The target was a 4-fold beta flower domain-containing protein.

Target sequence: MTAYLYDLSGEWIAFRPSTDSRYLFDVRGTWIGWFPFHDDEVLTPDGDYLGSVAGDRLIQRFDYVYRGTPGYPGAPAFPGLPAYPGAASHAGSMGGCEDVPLLQHA

Starting minibinder sequence: GALERAYARIRKSMSKAEIIAIAREYGLDTTVRPLRPATVDKPRKIYLLIKDPRNDGLLIYVVLEGDTPTAIRLALSR

In silico complex, binder last:
């Protein structure tokens, strides 16, 4: 089942093809990140911090610190484009984090 | 407040040391959070977090690649 991730305003910005997929894609199906630490933290394919999953939100946490550079996981196949899932609620400003800048709605 | 006045002075043309000096001028605390170590092809990347110890609602969040700021934002602390 596709896991949809939203920004703090409730706009859809990313998805996983399944809730346990190691890969994360933007709304156009572009590979933007993956979960190398088996938790909520997402790195870009180049190993930079992308963001963290908090509930159904993808955000950048200010308390993130470097955890090593995992090996490149190999590029995934194109996942297909999911249907638009609708908006989520507006979360407002959550403290200690910001939206992921590169993933602002198209 | 002191944080907002410091924020108004900080520029992407400044070094890390210059930004820290401004923060100290306003009595603000600074914390470095490493994001990525330097590699052959890429400089070290960090967050520089600037907080007012008297007012814990906001922070300044600076991304630096090497000594060069690439983002400067005023954000909620929590």
């Amino acid at each position: 089942m596709t896991a949809y991730l939203y920004d703090l305003s409730g706009e859809w910005i990313a998805f996983r093809p399944s809730t346990d997929s190691r890969y994360l894609f933007d709304v156009r199906g572009t590979w933007i990140g993956w979960f190398p630490f088996h938790d909520d933290e997402v790195l870009t394919p180049d190993g930079d911090y992308l963001g963290s999953v908090a509930g159904d939100r993808l955000i950048q946490r200010f308390d993130y610190v470097y955890r090593g550079t995992p090996g490149y996981p190999g590029a995934p196949a194109f996942p297909g484009l999911p249907a638009y899932p609708g908006a989520a609620s507006h979360a407002g400003s959550m403290g200690g984090c910001e939206d992921v800048p590169l993933l602002q709605h198209a | 407040g002191a944080l907002e006045r410091a924020y108004a002075r900080i520029r992407k043309s400044m070094s890390k040391a210059e930004i820290i000096a401004i923060a100290r001028e306003y009595g603000l605390d600074t914390t470095v959070r490493p994001l990525r170590p330097a590699t052959v092809d890429k400089p070290r990347k960090i967050y520089l977090l600037i907080k007012d110890p008297r007012n814990d609602g906001l922070l300044i969040y600076v991304v630096l690649e090497g000594d060069t700021p690439t983002a400067i934002r005023l954000a909620l602390s929590r």

All structures and binding outcomes described here were predicted by computation, and none was measured.

## Round 1: Arg36

The binder bearing arginine 36 to glutamate was predicted to engage the target less tightly than its parent, the starting design. Arg36, on the binder's first strand, had formed a salt bridge with target Asp48, whereas the variant could not be placed reliably. Reversing the charge probably turned attraction into repulsion, and arginine was retained.

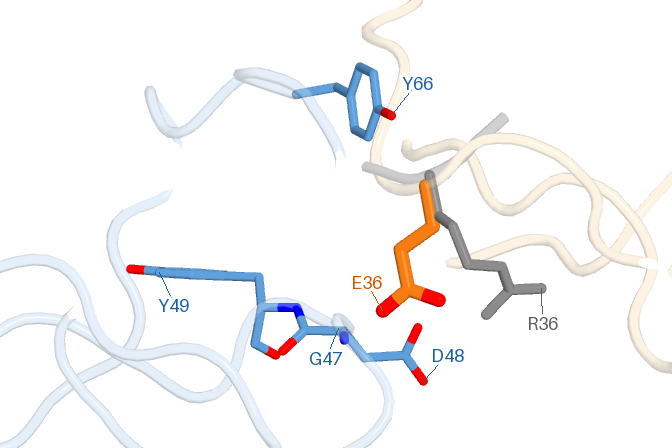
Arginine 36 to glutamate, overlaid on the parent's pose near target Asp48 and Tyr66, with the old side chain gray, the new one orange and target residues blue. Only one of the repeated predictions is pictured each time, with dashes for its possible hydrogen bonds; the text goes by what most predictions agree on, which may be fewer bonds.

## Round 2: Ala71

For the alanine 71 to arginine variant, the predicted strength of binding grew. Ala71, on the binder's fourth strand, had made no lasting contact with the target. The longer, positively charged arginine formed a salt bridge with target Glu98 and rested against target Pro101, which plausibly explained the gain. This variant became the parent.

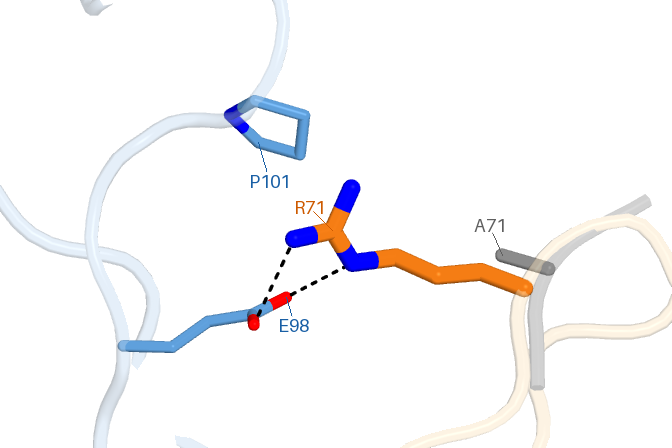
Alanine 71 to arginine, beside target Glu98 and Pro101.

## Round 3: Arg71

For arginine 71 to methionine, computed binding to the target was far lower. Arginine had engaged target Glu98 and Pro101, but no dependable arrangement of the complex emerged with methionine. Because methionine is long and flexible but uncharged, the result suggested that reach alone was insufficient here. The parent was kept.

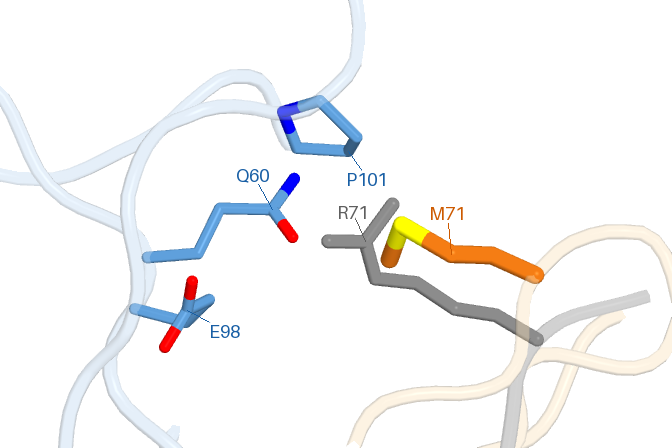
Arginine 71 to methionine, with target Gln60, Glu98 and Pro101.

## Round 4: Lys42

With lysine 42 changed to tryptophan, the modelled complex was likely much looser than with the parent. From a binder loop, Lys42 had formed salt bridges with target Asp46 and Asp48, while the variant's position on the target was uncertain. A bulky, neutral ring seemed poorly suited to this acidic patch, and lysine stayed.

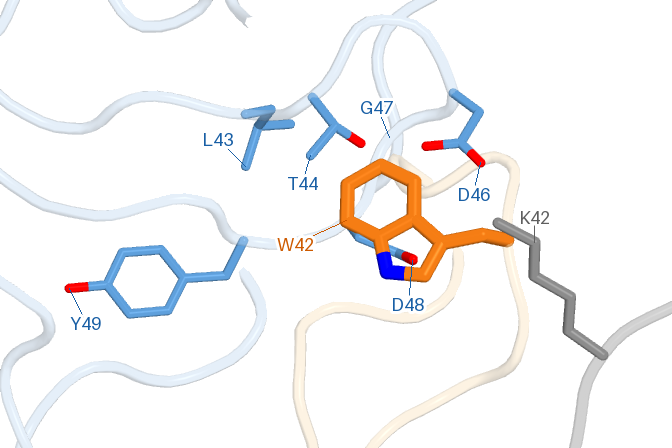
Lysine 42 to tryptophan, overlaid on the parent's pose near target Asp46 and Asp48.

## Round 5: Arg71

The binder bearing arginine 71 to asparagine was expected to hold the target less tightly than the parent did. The short, neutral amide lost the salt bridge to target Glu98 and only grazed target Pro101. Binder Arg73 came to lie against Glu98, apparently without compensating. Arg71 was retained, its advantage over alanine, methionine and asparagine pointing to the value of a far-reaching positive charge.

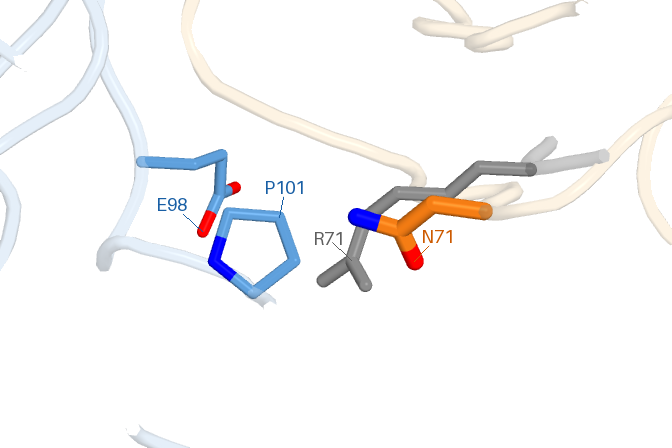
Arginine 71 to asparagine, beside target Glu98 and Pro101.

## Round 6: Arg33

For the arginine 33 to leucine variant, modelled binding strengthened. In the parent, this first-strand arginine had leaned on target Asp63 without forming a salt bridge. Leucine touched both Asp63 and target Val65, and binder Tyr47 gained contact with target Arg61. A compact hydrophobic side chain probably matched the valine better than a charged one did. The substitution was carried forward.

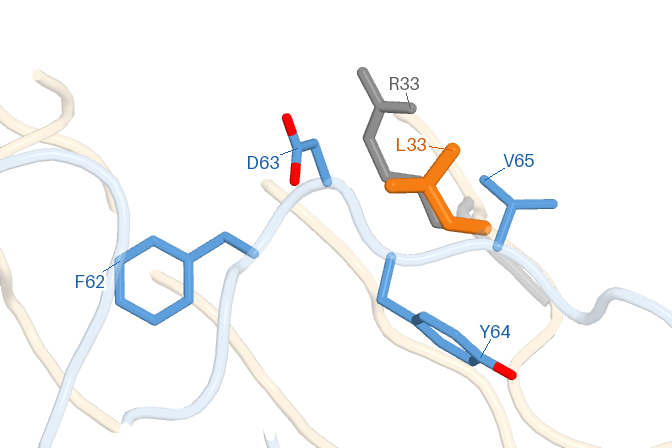
Arginine 33 to leucine, along the target stretch from Phe62 to Val65.

## Round 7: Pro34

For proline 34 to leucine, predicted binding was essentially steady. Pro34, on the binder's first strand, had sat against target Val65 and Tyr66 while sharing a backbone hydrogen bond with Tyr66. Leucine gave up the valine contact but preserved both the bond and the packing with Tyr66, which may have been what mattered most. With no clear gain, proline remained.

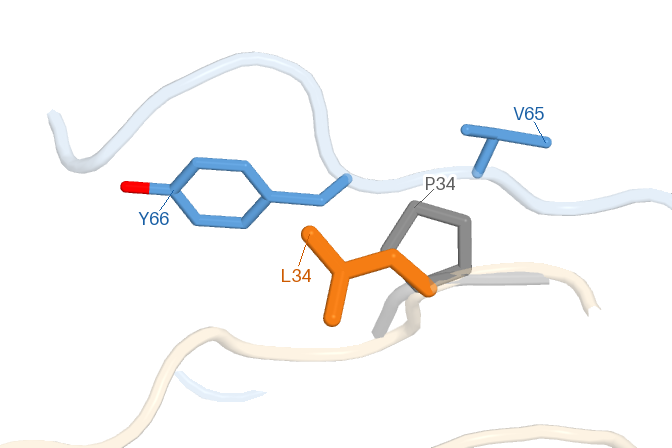
Proline 34 to leucine, next to target Val65 and Tyr66.

## Round 8: Leu33

Changing leucine 33 to glutamate gave a complex predicted to be far looser than the parent's. Leucine had fitted against target Asp63 and Val65, but glutamate merely brushed the stretch from Phe62 to Val65, and binder Tyr47 lost its packing with target Arg61. The likely cost was the exchange of hydrophobic contact for a negative charge near an aspartate. Leucine was kept.

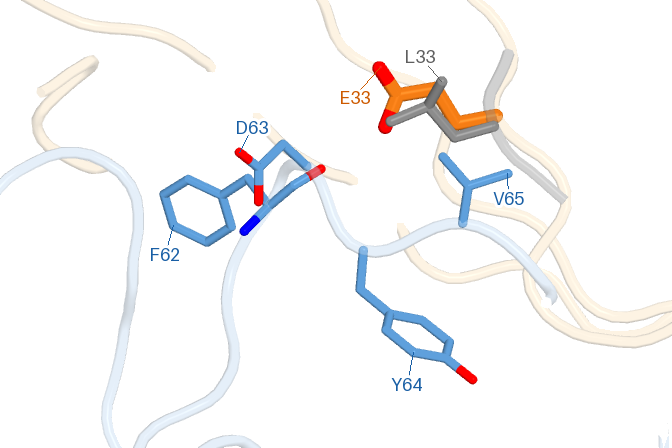
Leucine 33 to glutamate, with target Phe62, Asp63, Tyr64 and Val65.

## Round 9: Pro34

The binder bearing proline 34 to tyrosine was computed to engage the target less tightly than the parent. The backbone hydrogen bond to target Tyr66 survived, but close packing with target Val65 and Tyr66 did not. Elsewhere, binder Arg71 gained a hydrogen bond to target Gln60, and binder Tyr47 no longer rested on target Arg61. Comparison with leucine at position 34 suggested that the lost packing against Tyr66 contributed. Proline again stayed.

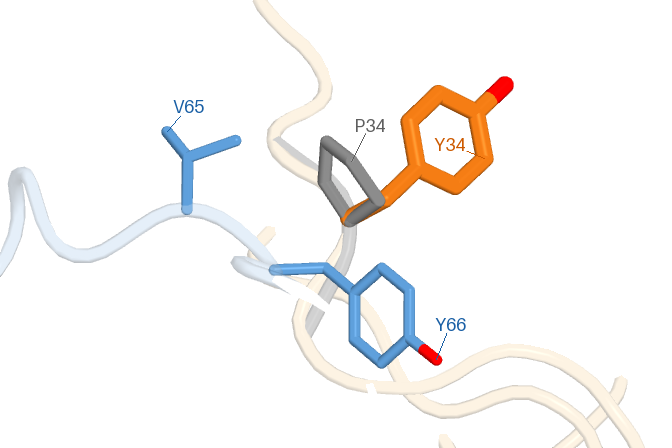
Proline 34 to tyrosine, next to target Val65 and Tyr66.

## Round 10: Tyr47

For the tyrosine 47 to isoleucine variant, the expected strength of binding shrank. Tyr47, on the binder's second strand, had lain against target Arg61 and Phe62 and hydrogen-bonded to the Arg61 backbone. Isoleucine made only glancing contact with Phe62, presumably because it is shorter and lacks a polar tip. A new hydrogen bond from binder Arg71 to target Gln60 did not offset this, and the parent stood.

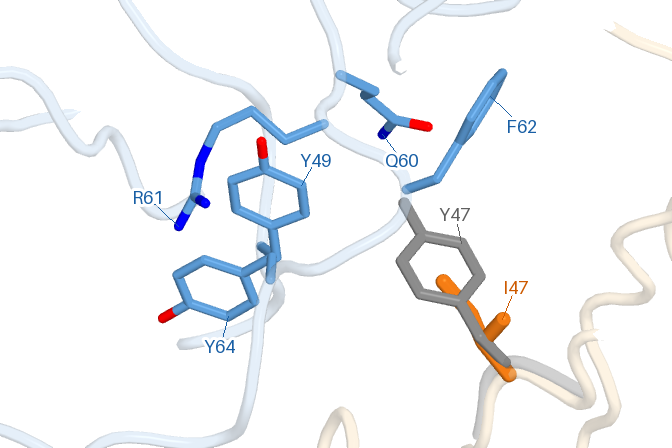
Tyrosine 47 to isoleucine, near target Gln60, Arg61 and Phe62.

## Round 11: Pro37

For proline 37 to tyrosine, modelled binding was much lower. Pro37, in the loop after the binder's first strand, had nestled against target Tyr66, and the variant yielded no trustworthy binding geometry. The larger ring may have been hard to accommodate, or the loop may have depended on proline's rigidity. The substitution was discarded.

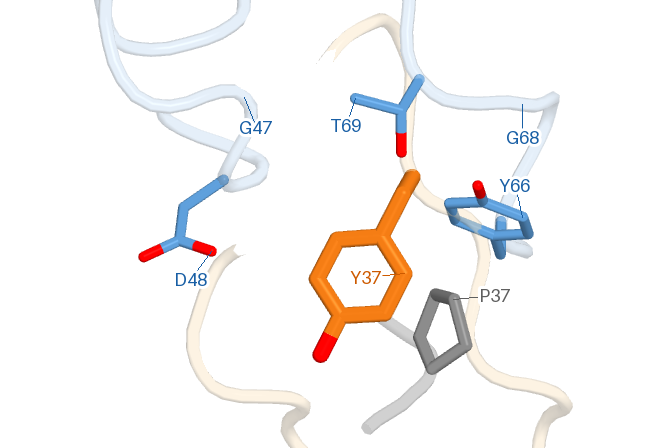
Proline 37 to tyrosine, overlaid on the parent's pose near target Asp48 and Tyr66.

## Round 12: Tyr47

With tyrosine 47 changed to arginine, the predicted complex was likely tighter than with the parent. Arginine gave up the packing against target Arg61 but kept the hydrogen bond to its backbone and the contact with target Phe62. It also added a hydrogen bond to target Gln60. Together with the isoleucine result, this implied a preference for a long side chain ending in hydrogen-bond donors. This variant became the parent.

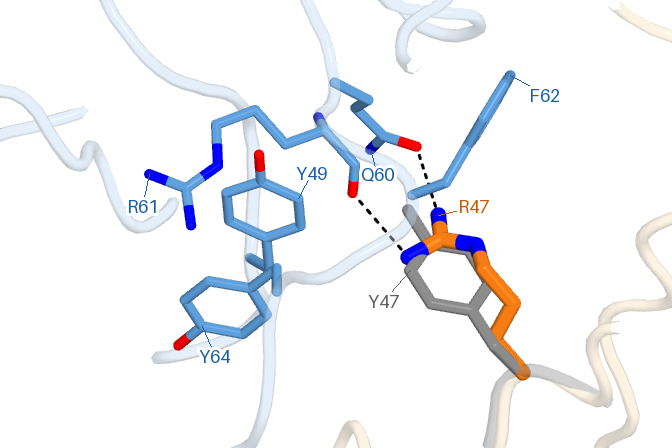
Tyrosine 47 to arginine, near target Gln60, Arg61 and Phe62.

## Round 13: Tyr61

The binder bearing tyrosine 61 to glutamate was predicted to engage the target about as tightly as the parent did. This third-strand tyrosine had touched target Phe62 and Glu98, hydrogen-bonding to the latter. Glutamate kept the Phe62 contact but brought a like charge close to Glu98. That penalty was perhaps balanced elsewhere, as binder Leu49 met Phe62 and binder Arg73 settled against Glu98 in a salt bridge. Tyrosine was retained.

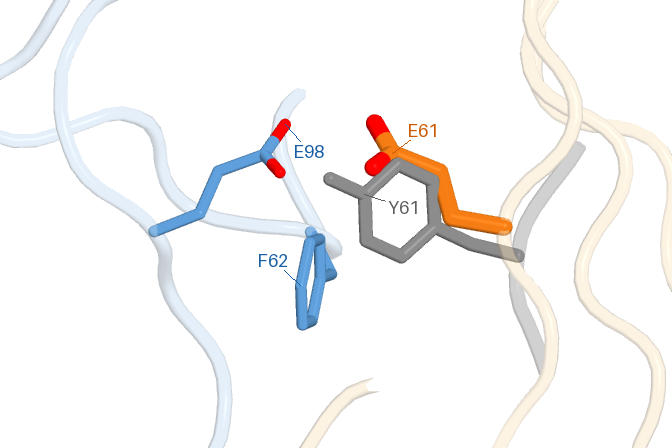
Tyrosine 61 to glutamate, with target Phe62 and Glu98.

## Round 14: Leu59

For the leucine 59 to glycine variant, the computed strength of binding grew. Leu59, on the binder's third strand, had contacted target Phe62, whereas glycine made no persistent contact. Binder Arg73 gained a salt bridge with target Glu98, while binder Tyr61 lost its hydrogen bond and packing there. Removing the side chain may have allowed a favorable adjustment, although the contacts did not clearly explain the gain. Glycine was carried forward.

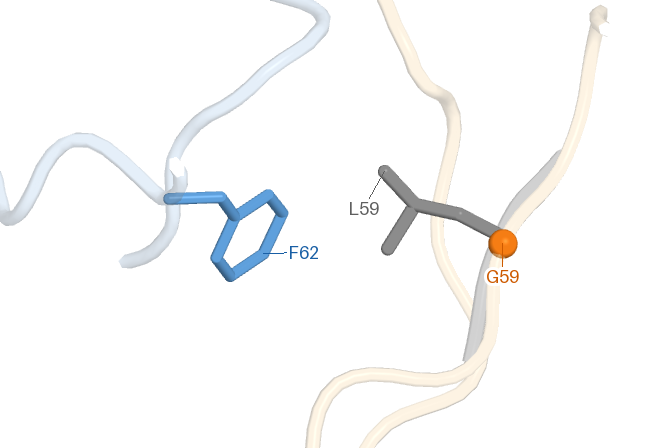
Leucine 59 to glycine, beside target Phe62.

## Round 15: Arg47

For arginine 47 to aspartate, expected binding was far lower. Arginine had hydrogen-bonded to target Gln60 and the Arg61 backbone while lying against Phe62, but the variant could not be positioned with confidence. Aspartate is short and cannot ordinarily donate side-chain hydrogen bonds, so it probably lacked what tyrosine and arginine had offered. Arginine stayed.

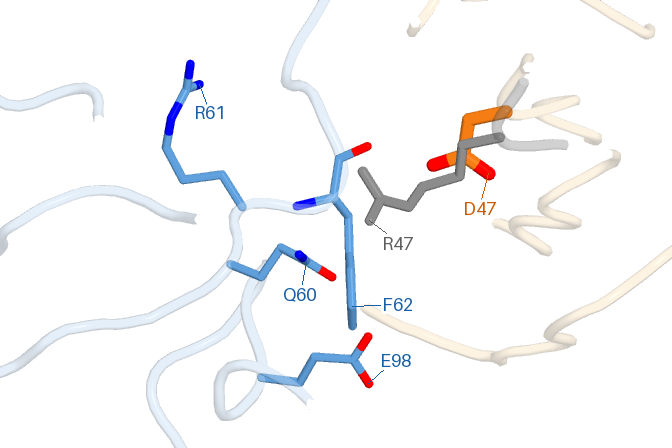
Arginine 47 to aspartate, with target Gln60, Arg61, Phe62 and Glu98.

## Round 16: Ala75

Changing alanine 75 to phenylalanine gave a modelled complex that was likely much looser than the parent's. Both side chains contacted target Phe62 from the binder's fourth strand. However, binder Arg73 lost its salt bridge to target Glu98, and binder Tyr61 regained its hydrogen bond and packing there, reversing the exchange of round 14. Crowding around Phe62 was a possible cause, though the contacts alone did not account for so large a loss. Alanine was kept.

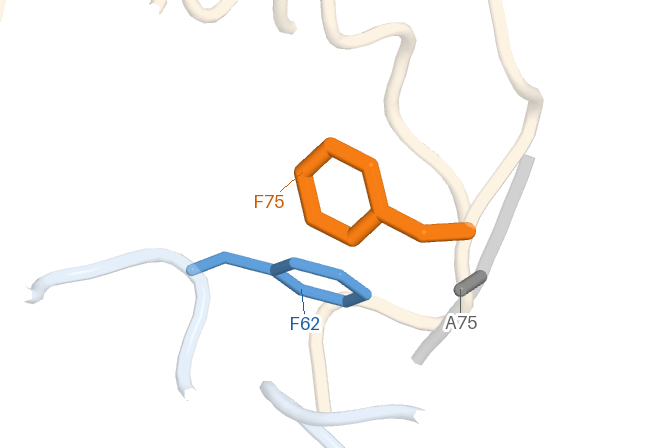
Alanine 75 to phenylalanine, beside target Phe62.

## Round 17: Leu33

Leucine 33 to glutamate, now made in a parent carrying Arg47 and Gly59, gave a binder predicted to engage the target far less tightly. Glutamate lost leucine's contacts with target Asp63 and Val65, and the binder shifted. Binder Pro34 lost its contact with Val65 and its backbone hydrogen bond to target Tyr66. Binder Arg47 traded packing against target Phe62 for a hydrogen bond to its backbone and contact with Asp63, while binder Lys45 formed a salt bridge with target Asp48. As in round 8, an acid near Asp63 appeared unfavorable, and leucine was retained.

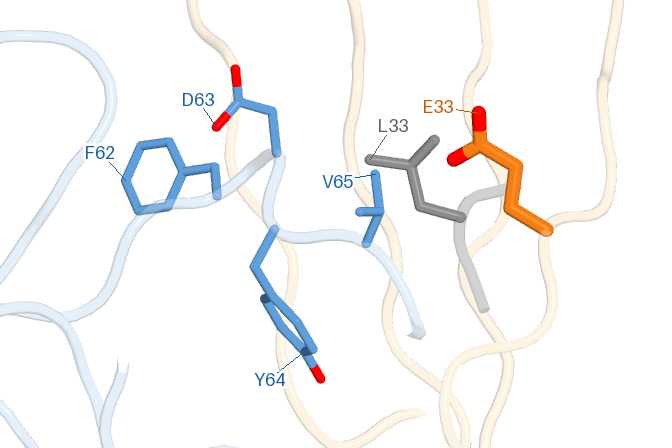
Leucine 33 to glutamate, along the target stretch from Phe62 to Val65.

## The resulting design

The best design overall was the variant from round 14, which was predicted to bind far better than the start. It combined arginine 33 to leucine, tyrosine 47 to arginine, leucine 59 to glycine and alanine 71 to arginine, and its interface was modelled with confidence.

Final sequence: GALERAYARIRKSMSKAEIIAIAREYGLDTTVLPLRPATVDKPRKIRLLIKDPRNDGLGIYVVLEGDTPTRIRLALSR

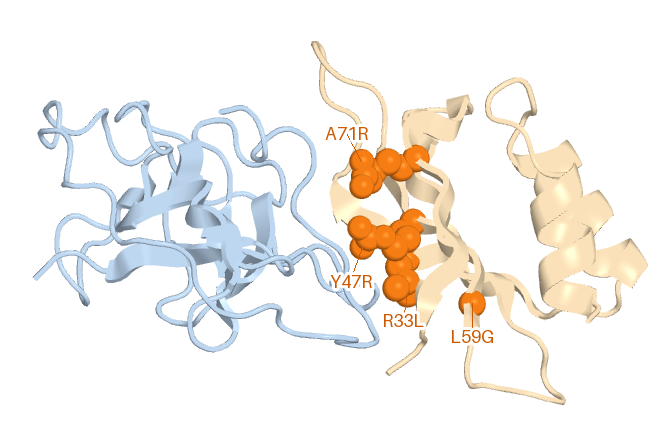
The whole final complex, with the target pale blue, the binder pale orange and the side chains that differ from the start as orange spheres.

The predictions favored a binder that met the acidic residues of the target's loops with long, positively charged side chains. Binder Arg36 paired with target Asp48, Lys42 with target Asp46 and Asp48, and Arg71 and Arg73 with target Glu98. Along the binder's first strand and the following loop, they favored modest nonpolar residues: Leu33 against target Asp63 and Val65, and Pro34 and Pro37 against target Tyr66, with leucine tolerated at 34. Binder Leu35 lay against target Tyr64, and backbone hydrogen bonds joined binder Pro34 and Leu76 to target Tyr66 and Gly96, although positions 35, 73 and 76 were never varied.

Around target Phe62, the predictions favored a long hydrogen-bond donor at binder position 47, arginine above tyrosine, and small residues at 59 and 75, while 61 accepted either tyrosine or glutamate. They argued against acidic side chains at binder positions 33, 36 and 47, isoleucine at 47, neutral residues at 71, and bulky aromatic rings at 34, 37, 42 and 75.